# Substitutions at the interface of a minibinder and a DUF2147 protein

The target is a DUF2147 domain-containing protein from Bacteroidota. Its binding site spans several β-strands and the adjoining loops, mixing hydrophobic side chains with lysines, asparagines and exposed backbone groups. All structures and outcomes described here are computed predictions, and none has been measured experimentally.

Target sequence: MSKLYITAFVLFLSLSSSMLAQSKADRIVGYYLTYDDETGKEKSQVQIFKAANGKYYGQIVWLKVPTDNGKPKLDAKNPDKQLQTKPILGLQMLKNFVYNASKDEWSEGSIYNPANGKTYNCFMKFENASKLKIRGFIGSSWMGLGKTAYWTKEANSR

Starting minibinder, 84 residues: QDFLDAYKSMQELMRDIEDFLMSDDDYGFGGGSSSASIAAALAAAFRAGPSALARFLRRNPEVREELRPYLEPYLEYLEELEQQ

The two are predicted to dock like this:
């Protein structure tokens, strides 16, 4: 067996492992249906995508109720006054998530709430192939003051 | 002045906790580890002053333990108030 065949085989195995790791991290890319916590009815759809910097982001691409008094719902509580006139539809509210292979979760990211203009720490983890757990929290380790949502992965935008 | 700065930081934290637990959203958050009524009572006790906060935490040891990392700058001061 020549050294050339052994070298090529090792390079092939390395490329295959890297592609598998990328595939596992990219499972989160897609569309997710959200629900009202109290009624269980459909509330919005979030599109999660991977940006050029290698991190994951999400934006609201559909709202069950996109208007307020006949006008688009606005990001009116945003701390940046220039953004206060922008619609909530299309808002990028998930930012900077990084895949953690050992925990099989996307973490170190944030979630923004336009209802109060606040941003929270956040992680995301699949409960099963189509059910994504999202947990927002204050601080680094105070898990008692957190909220959780469960989103359903969908094939298509609404 | 270090204590006064820590107290102001705790006021802001209580406000942030209340905002987080009591706000609605567009993506379905629910089910915190404490009820909205507990968060509101904690915030009210904090706004009423250090003595009221100390009494609330004594009556609610579960909340005291959950907040321990944030309370440590105040522990000596709160203990002094309980002795009065």
């Amino acid at each position: 067996m020549s050294k050339l065949y052994i070298t090529a085989f090792v390079l092939f195995l390395s490329l295959s492992s890297s592609m598998l790791a990328q595939s596992k991290a990219d499972r989160i890319v897609g569309y997710y249906l959200t629900y009202d916590d109290e009624t269980g009815k459909e509330k919005s759809q979030v599109q999660i995508f991977k940006a050029a910097n290698g991190k994951y982001y999400g934006q609201i691409v559909w709202l069950k109720v996109p208007t307020d008094n006949g006008k688009p719902k606005l990001d009116a509580k945003n701390p940046d006054k220039q953004l206060q006139t922008k619609p909530i539809l299309g808002l990028q509210m998930l930012k900077n998530f990084v895949y953690n292979a050992s925990k099989d979760e996307w973490s170190e990211g944030s979630i923004y709430n336009p209802a109060n203009g606040k941003t929270y720490n956040c992680f995301m983890k699949f409960e099963n192939a189509s059910k994504l757990k999202i947990r927002g929290f204050i601080g680094s380790s105070w898990m008692g003051l957190g909220k959780t949502a469960y989103w359903t992965k969908e094939a298509n935008s609404r | 002045q270090d204590f006064l700065d820590a107290y102001k930081s705790m006021q802001e934290l209580m406000r942030d906790i209340e905002d987080f637990l009591m706000s609605d959203d567009d993506y379905g958050f629910g089910g915190g580890s404490s009820s909205a009524s507990i968060a509101a009572a904690l915030a009210a006790a904090f706004r009423a002053g250090p003595s009221a906060l100390a009494r609330f935490l004594r009556r609610n040891p579960e909340v005291r333990e959950e907040l321990r990392p944030y309370l440590e700058p105040y522990l000596e001061y709160l203990e002094e108030l309980e002795q009065q």

The binder initially meets the target through helix 1, the loop that follows it, and part of helix 4. Each trial modifies the incumbent, meaning the best design so far, and is compared with it.

## Helix 1 and the following loop

The first trial makes S23G in the binder's loop. The serine hydrogen-bonds to target N113 and N116, and its backbone bonds to target K147. Predicted binding is sharply down against the incumbent. The variant cannot be placed reliably on the target, plausibly because glycine both removes the bonding hydroxyl and loosens the loop.

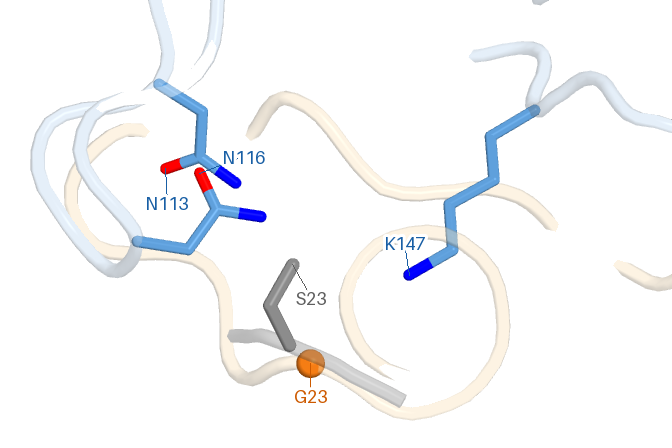
S23G beside target N113, N116 and K147, with the old side chain in gray, the new in orange and target residues in blue. Dashes in these pictures mark polar contacts in a single prediction; the text goes by what most predictions agree on, which may be fewer bonds.

D25Y replaces a loop aspartate whose backbone hydrogen-bonds to target K43. The computed outcome is a large loss of binding, with no dependable pose. A backbone bond alone does not explain this, although an acid may suit the nearby lysine better than a bulky ring does.

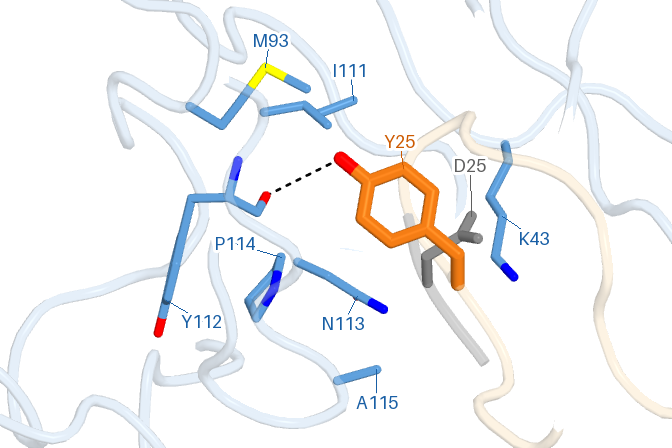
D25Y with target K43, M93 and I111 through A115.

The next trial pairs F20W with D25Q, again altering the neighbor of target K43. Binder F20, on helix 1, rests against target Y120, G136, F137, I138, G146 and K147. The variant's predicted binding is judged worse than the incumbent's, and its placement is uncertain. Tryptophan may crowd this patch, but its effect cannot be separated from the loss of the aspartate.

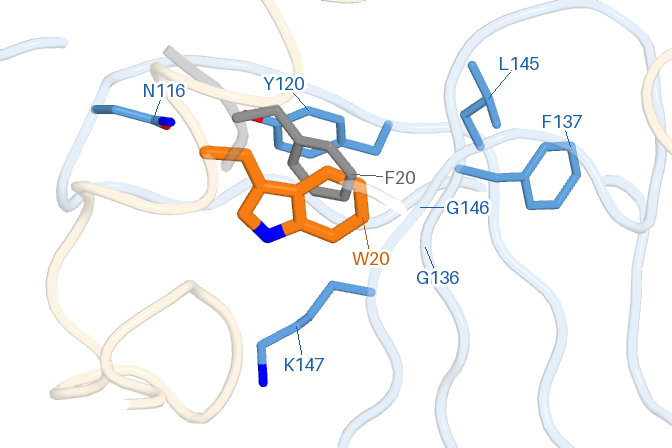
F20W among target Y120, G136, F137, G146 and K147.

G30M adds a side chain where the binder's loop shares a backbone hydrogen bond with target T148. With this substitution, the complex is expected to form less readily. No clear binding mode emerges; close pairing of the backbones may leave little room for methionine.

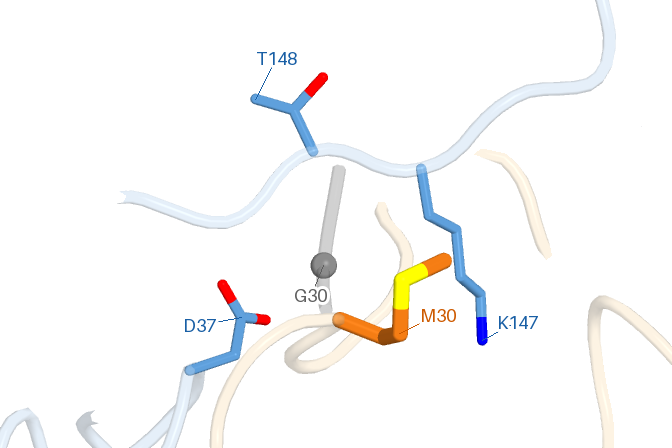
G30M near target D37, K147 and T148.

G28N changes a loop glycine that only grazes target Y35, D37, K43, T148 and A149. Modelled binding falls far below the incumbent's, and the pose is unresolved. Such light contacts say little about the cause, but the loop may need glycine's small size or its unusual backbone angles.

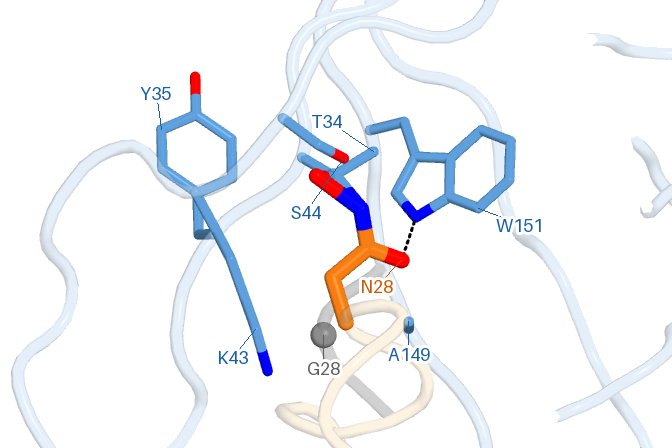
G28N with target Y35, K43, A149 and W151.

F20M exchanges the binder's ring beside target Y120 and F137 for a flexible hydrophobic chain. The predicted result is a loss of binding, without a trustworthy pose. Hydrophobicity alone seems insufficient: a flat ring probably fits better among these aromatic residues and against target G136 and G146. The starting design remains the incumbent.

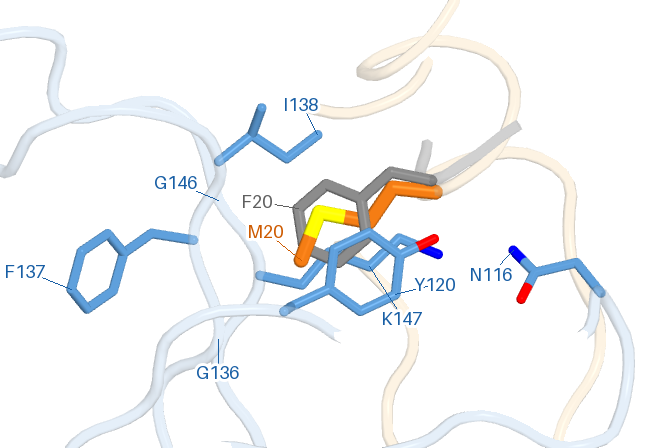
F20M among target Y120, G136, F137, I138 and G146.

## Helix 4

E66Q converts an acid to an amide on binder helix 4, where the glutamate's backbone hydrogen-bonds to target W142. Against the incumbent, predicted binding is judged far better, and the substitution is carried forward.

The glutamine side chain hydrogen-bonds to the backbones of target I138 and L145. The residue also bonds to target S140 through its own backbone and lies against target S141, G144 and L145. On binder helix 2, S35 and I38 now meet target L145, and S35 bonds to the backbone of target G146. Unlike a carboxylate, an amide can donate hydrogen bonds as well as accept them, which likely lets it engage this loop's backbone without burying a charge.

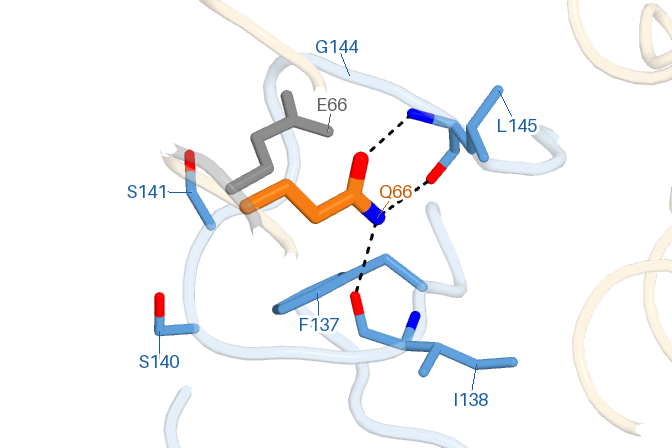
E66Q with target I138, S140, S141, G144 and L145.

## From helix 1 to helix 2

D19E lengthens a helix 1 acid that hydrogen-bonds to target N116. The complex is predicted to form less readily than the incumbent's. Glutamate only brushes target N116, K118 and Y120, suggesting that, in this background, the added length moves the carboxylate out of bonding position.

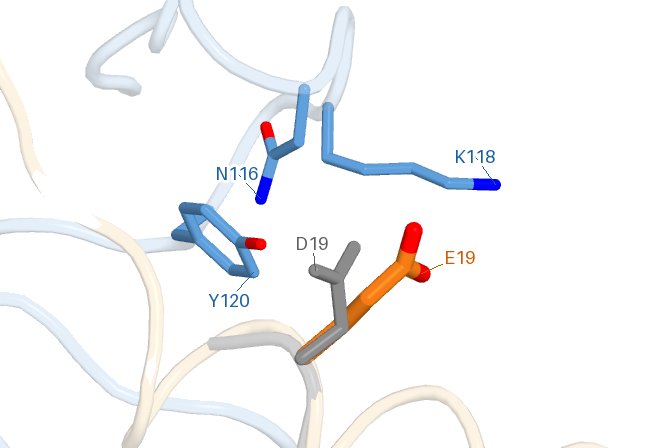
D19E beside target N116, K118 and Y120.

G30V and S35E are tried together. Binder G30 pairs with the backbone of target T148, while binder S35 touches target L145 and bonds to the backbone of target G146. Computed binding is far down against the incumbent.

Valine keeps the backbone bond and contacts target I111 and K147, while glutamate trades the serine's hydrogen bond for a salt bridge with target R135. The binder shifts, however, losing the bond from its S23 to target N113 and the salt bridge from its D24 to target K43. This displacement may outweigh the gains, though neither substitution can be blamed individually.

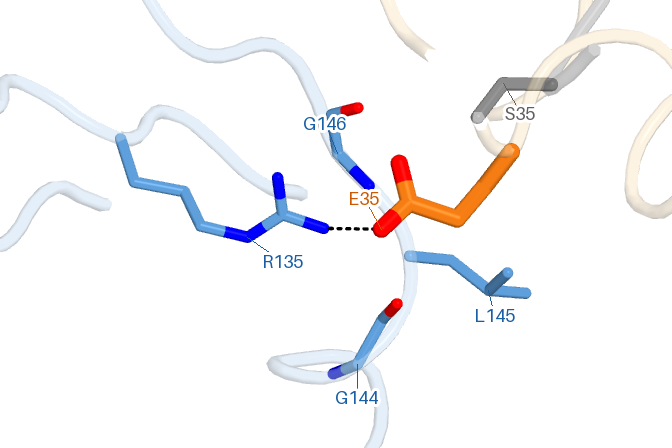
S35E with target R135, G144, L145 and G146.

S23D puts a charge where the binder's serine hydrogen-bonds to target N113 and, through its backbone, K147. The predicted outcome is a large loss of binding, and no reliable pose is found. Taken with S23G, this suggests a need for a small, neutral side chain capable of hydrogen bonding.

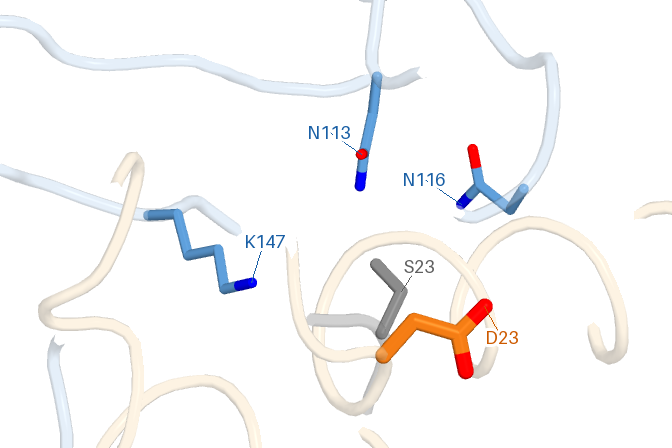
S23D beside target N113, N116 and K147.

F29L shrinks a loop residue that lies across target I111, I134, R135, G136, K147, T148 and A149. Modelled binding is judged better than the incumbent's, so F29L joins E66Q. Leucine gives up target R135 and G136 but retains the other contacts. Elsewhere, binder L21 loses its backbone bond to target K147, and binder D24 approaches the like charges of target D36 and D37. These changes do not explain the gain; leucine may simply fit with less strain.

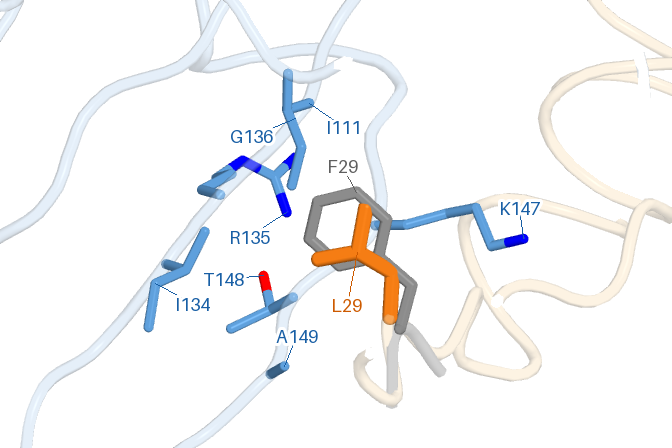
F29L against target I111, I134 through G136 and K147 through A149.

D25Y is now tried on this incumbent, where the aspartate's backbone still bonds to target K43. The complex is expected to form far less readily, and again no pose is convincing. The agreement across two backgrounds suggests that this loop position accommodates tyrosine poorly.

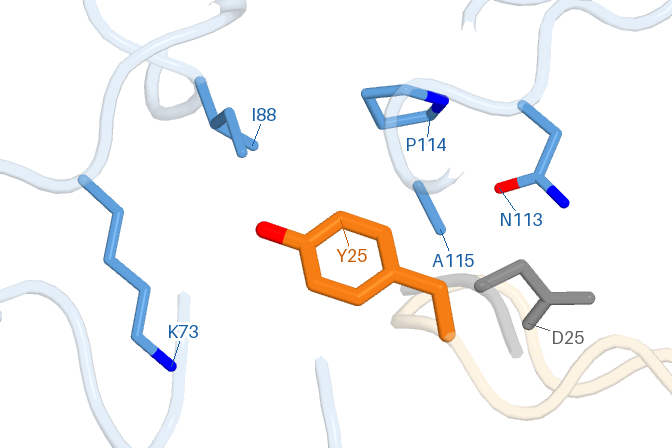
D25Y with target K73, I88, N113, P114 and A115.

## Contacts across the helices and loop

L13D is combined with Q66S. Binder L13, on helix 1, scarcely reaches target I138, whereas binder Q66 bonds to target I138, S140 and L145. Predicted binding drops steeply relative to the incumbent. The aspartate makes no stable target contact, and serine keeps the bond to target L145 but loses those to I138 and S140. Serine is probably too short to span the loop, although replacing a leucine with a charge could also destabilize the binder.

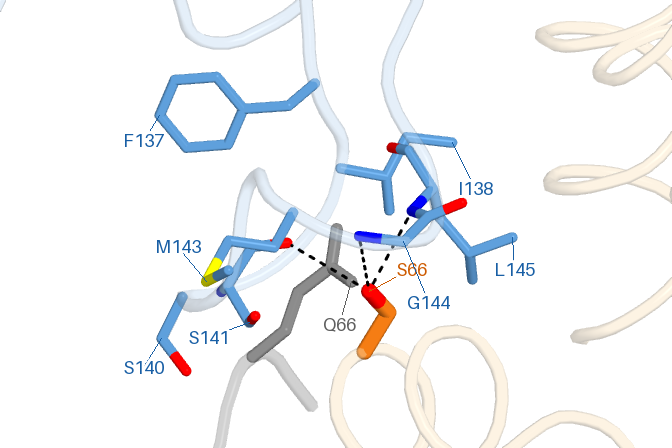
Q66S with target I138, S140, S141, G144 and L145.

G30V and S35E are next applied with binder L29 present, replacing the glycine paired with target T148 and the serine at target L145 and G146. The computed result is a large loss of binding. The salt bridge to target R135 forms and the pose moves again, now separating binder D19 from target N116. As before, new local contacts seem to come at the expense of the overall fit.

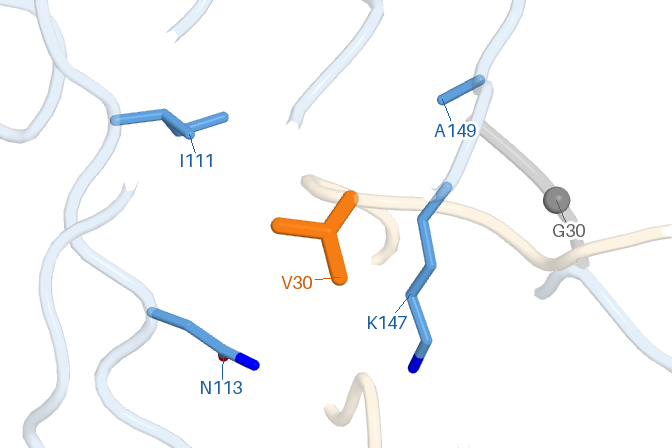
G30V near target I111, N113, K147 and A149.

L21W enlarges a helix 1 residue that rests on target K147. Its predicted binding is judged far worse than the incumbent's. Tryptophan covers target L145, G146 and K147, but binder S23 switches its hydrogen bond from target N113 to N116, and binder D19 loses its side-chain bond to target N116. The larger ring may push these neighboring polar groups out of register.

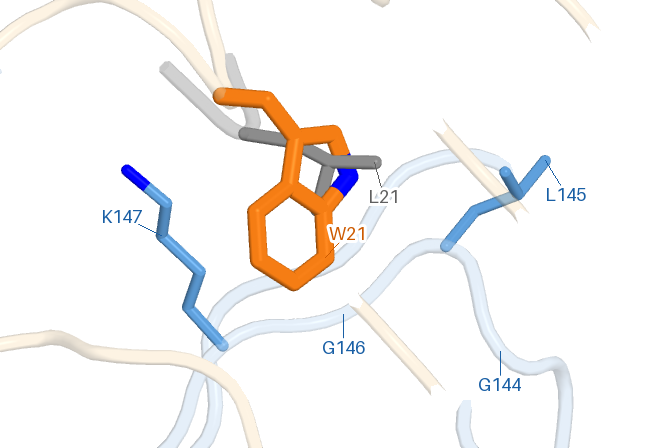
L21W against target G144, L145, G146 and K147.

Y27R replaces a loop tyrosine nestled among target T34, M93, I111, Y112 and W151, with hydrogen bonds to the last two. The complex is predicted to form much less readily, and its geometry is uncertain. A flexible, charged arginine probably cannot replace a ring in this largely hydrophobic pocket.

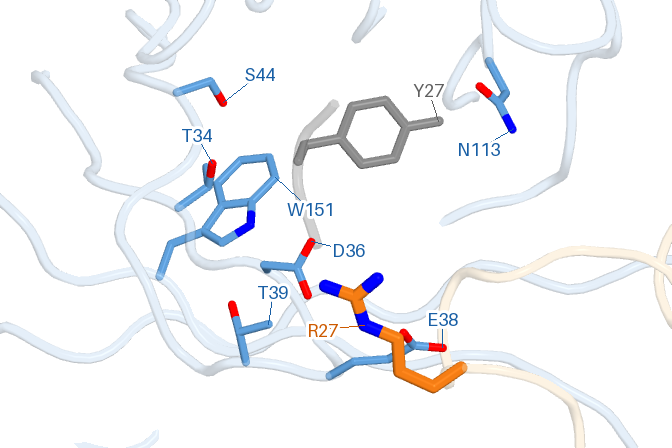
Y27R with target T34, D36, S44, N113 and W151.

D19E is paired with L78I. Binder D19 touches and hydrogen-bonds to target N116, while binder L78, on helix 4, has no persistent target contact. Predicted binding is up against the incumbent, and both substitutions are kept.

Glutamate lies against target N116 and K118, and isoleucine stays off the interface. Binder L21 gains contact with target G146, while binder L29 loses target I111. The nearby lysine may favor the longer acid, but D19E alone lowered predicted binding earlier. The gain could therefore depend on L78I, on the F29L background, or on their combination with the glutamate.

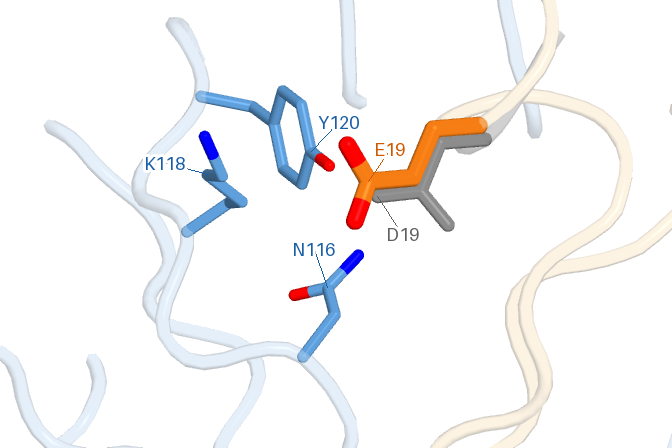
D19E with target N116, K118 and Y120.

## The interface as a whole

The best design carries D19E, F29L, E66Q and L78I. It has a confidently modelled interface and is predicted to bind far better than the start.

Final sequence: QDFLDAYKSMQELMRDIEEFLMSDDDYGLGGGSSSASIAAALAAAFRAGPSALARFLRRNPEVREQLRPYLEPYLEYIEELEQQ

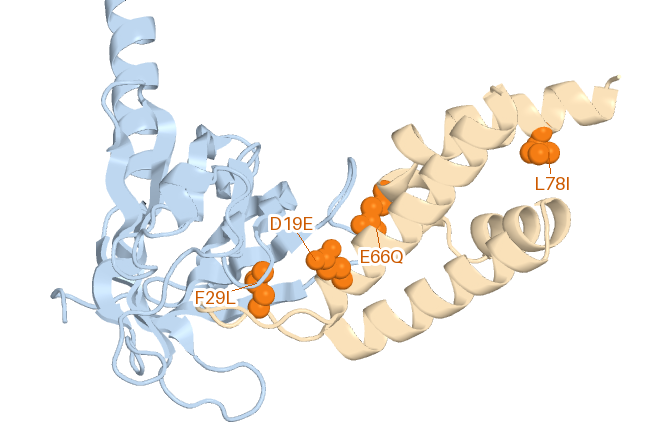
The final complex, with the target in pale blue, the binder in pale orange and side chains that differ from the start as orange spheres.

The predictions most clearly favor glutamine at binder position 66, a neutral amide long enough to bond across the target loop from I138 to L145. They also favor retaining binder F20 beside target Y120 and F137, and binder Y27 in the pocket at target M93 and W151. Leucine is preferred to phenylalanine at binder position 29, while glutamate at 19 is supported only alongside L29 and I78.

In the binder's loop, the predictions favor serine at 23 for target N113, aspartate at 25 near target K43, and glycines at 28 and 30. They disfavor tryptophan at binder position 21, aspartate at 23, arginine at 27 and the pairing of G30V with S35E. Against this target, extra bulk or a new salt bridge appears unhelpful when it disturbs the existing hydrogen bonds.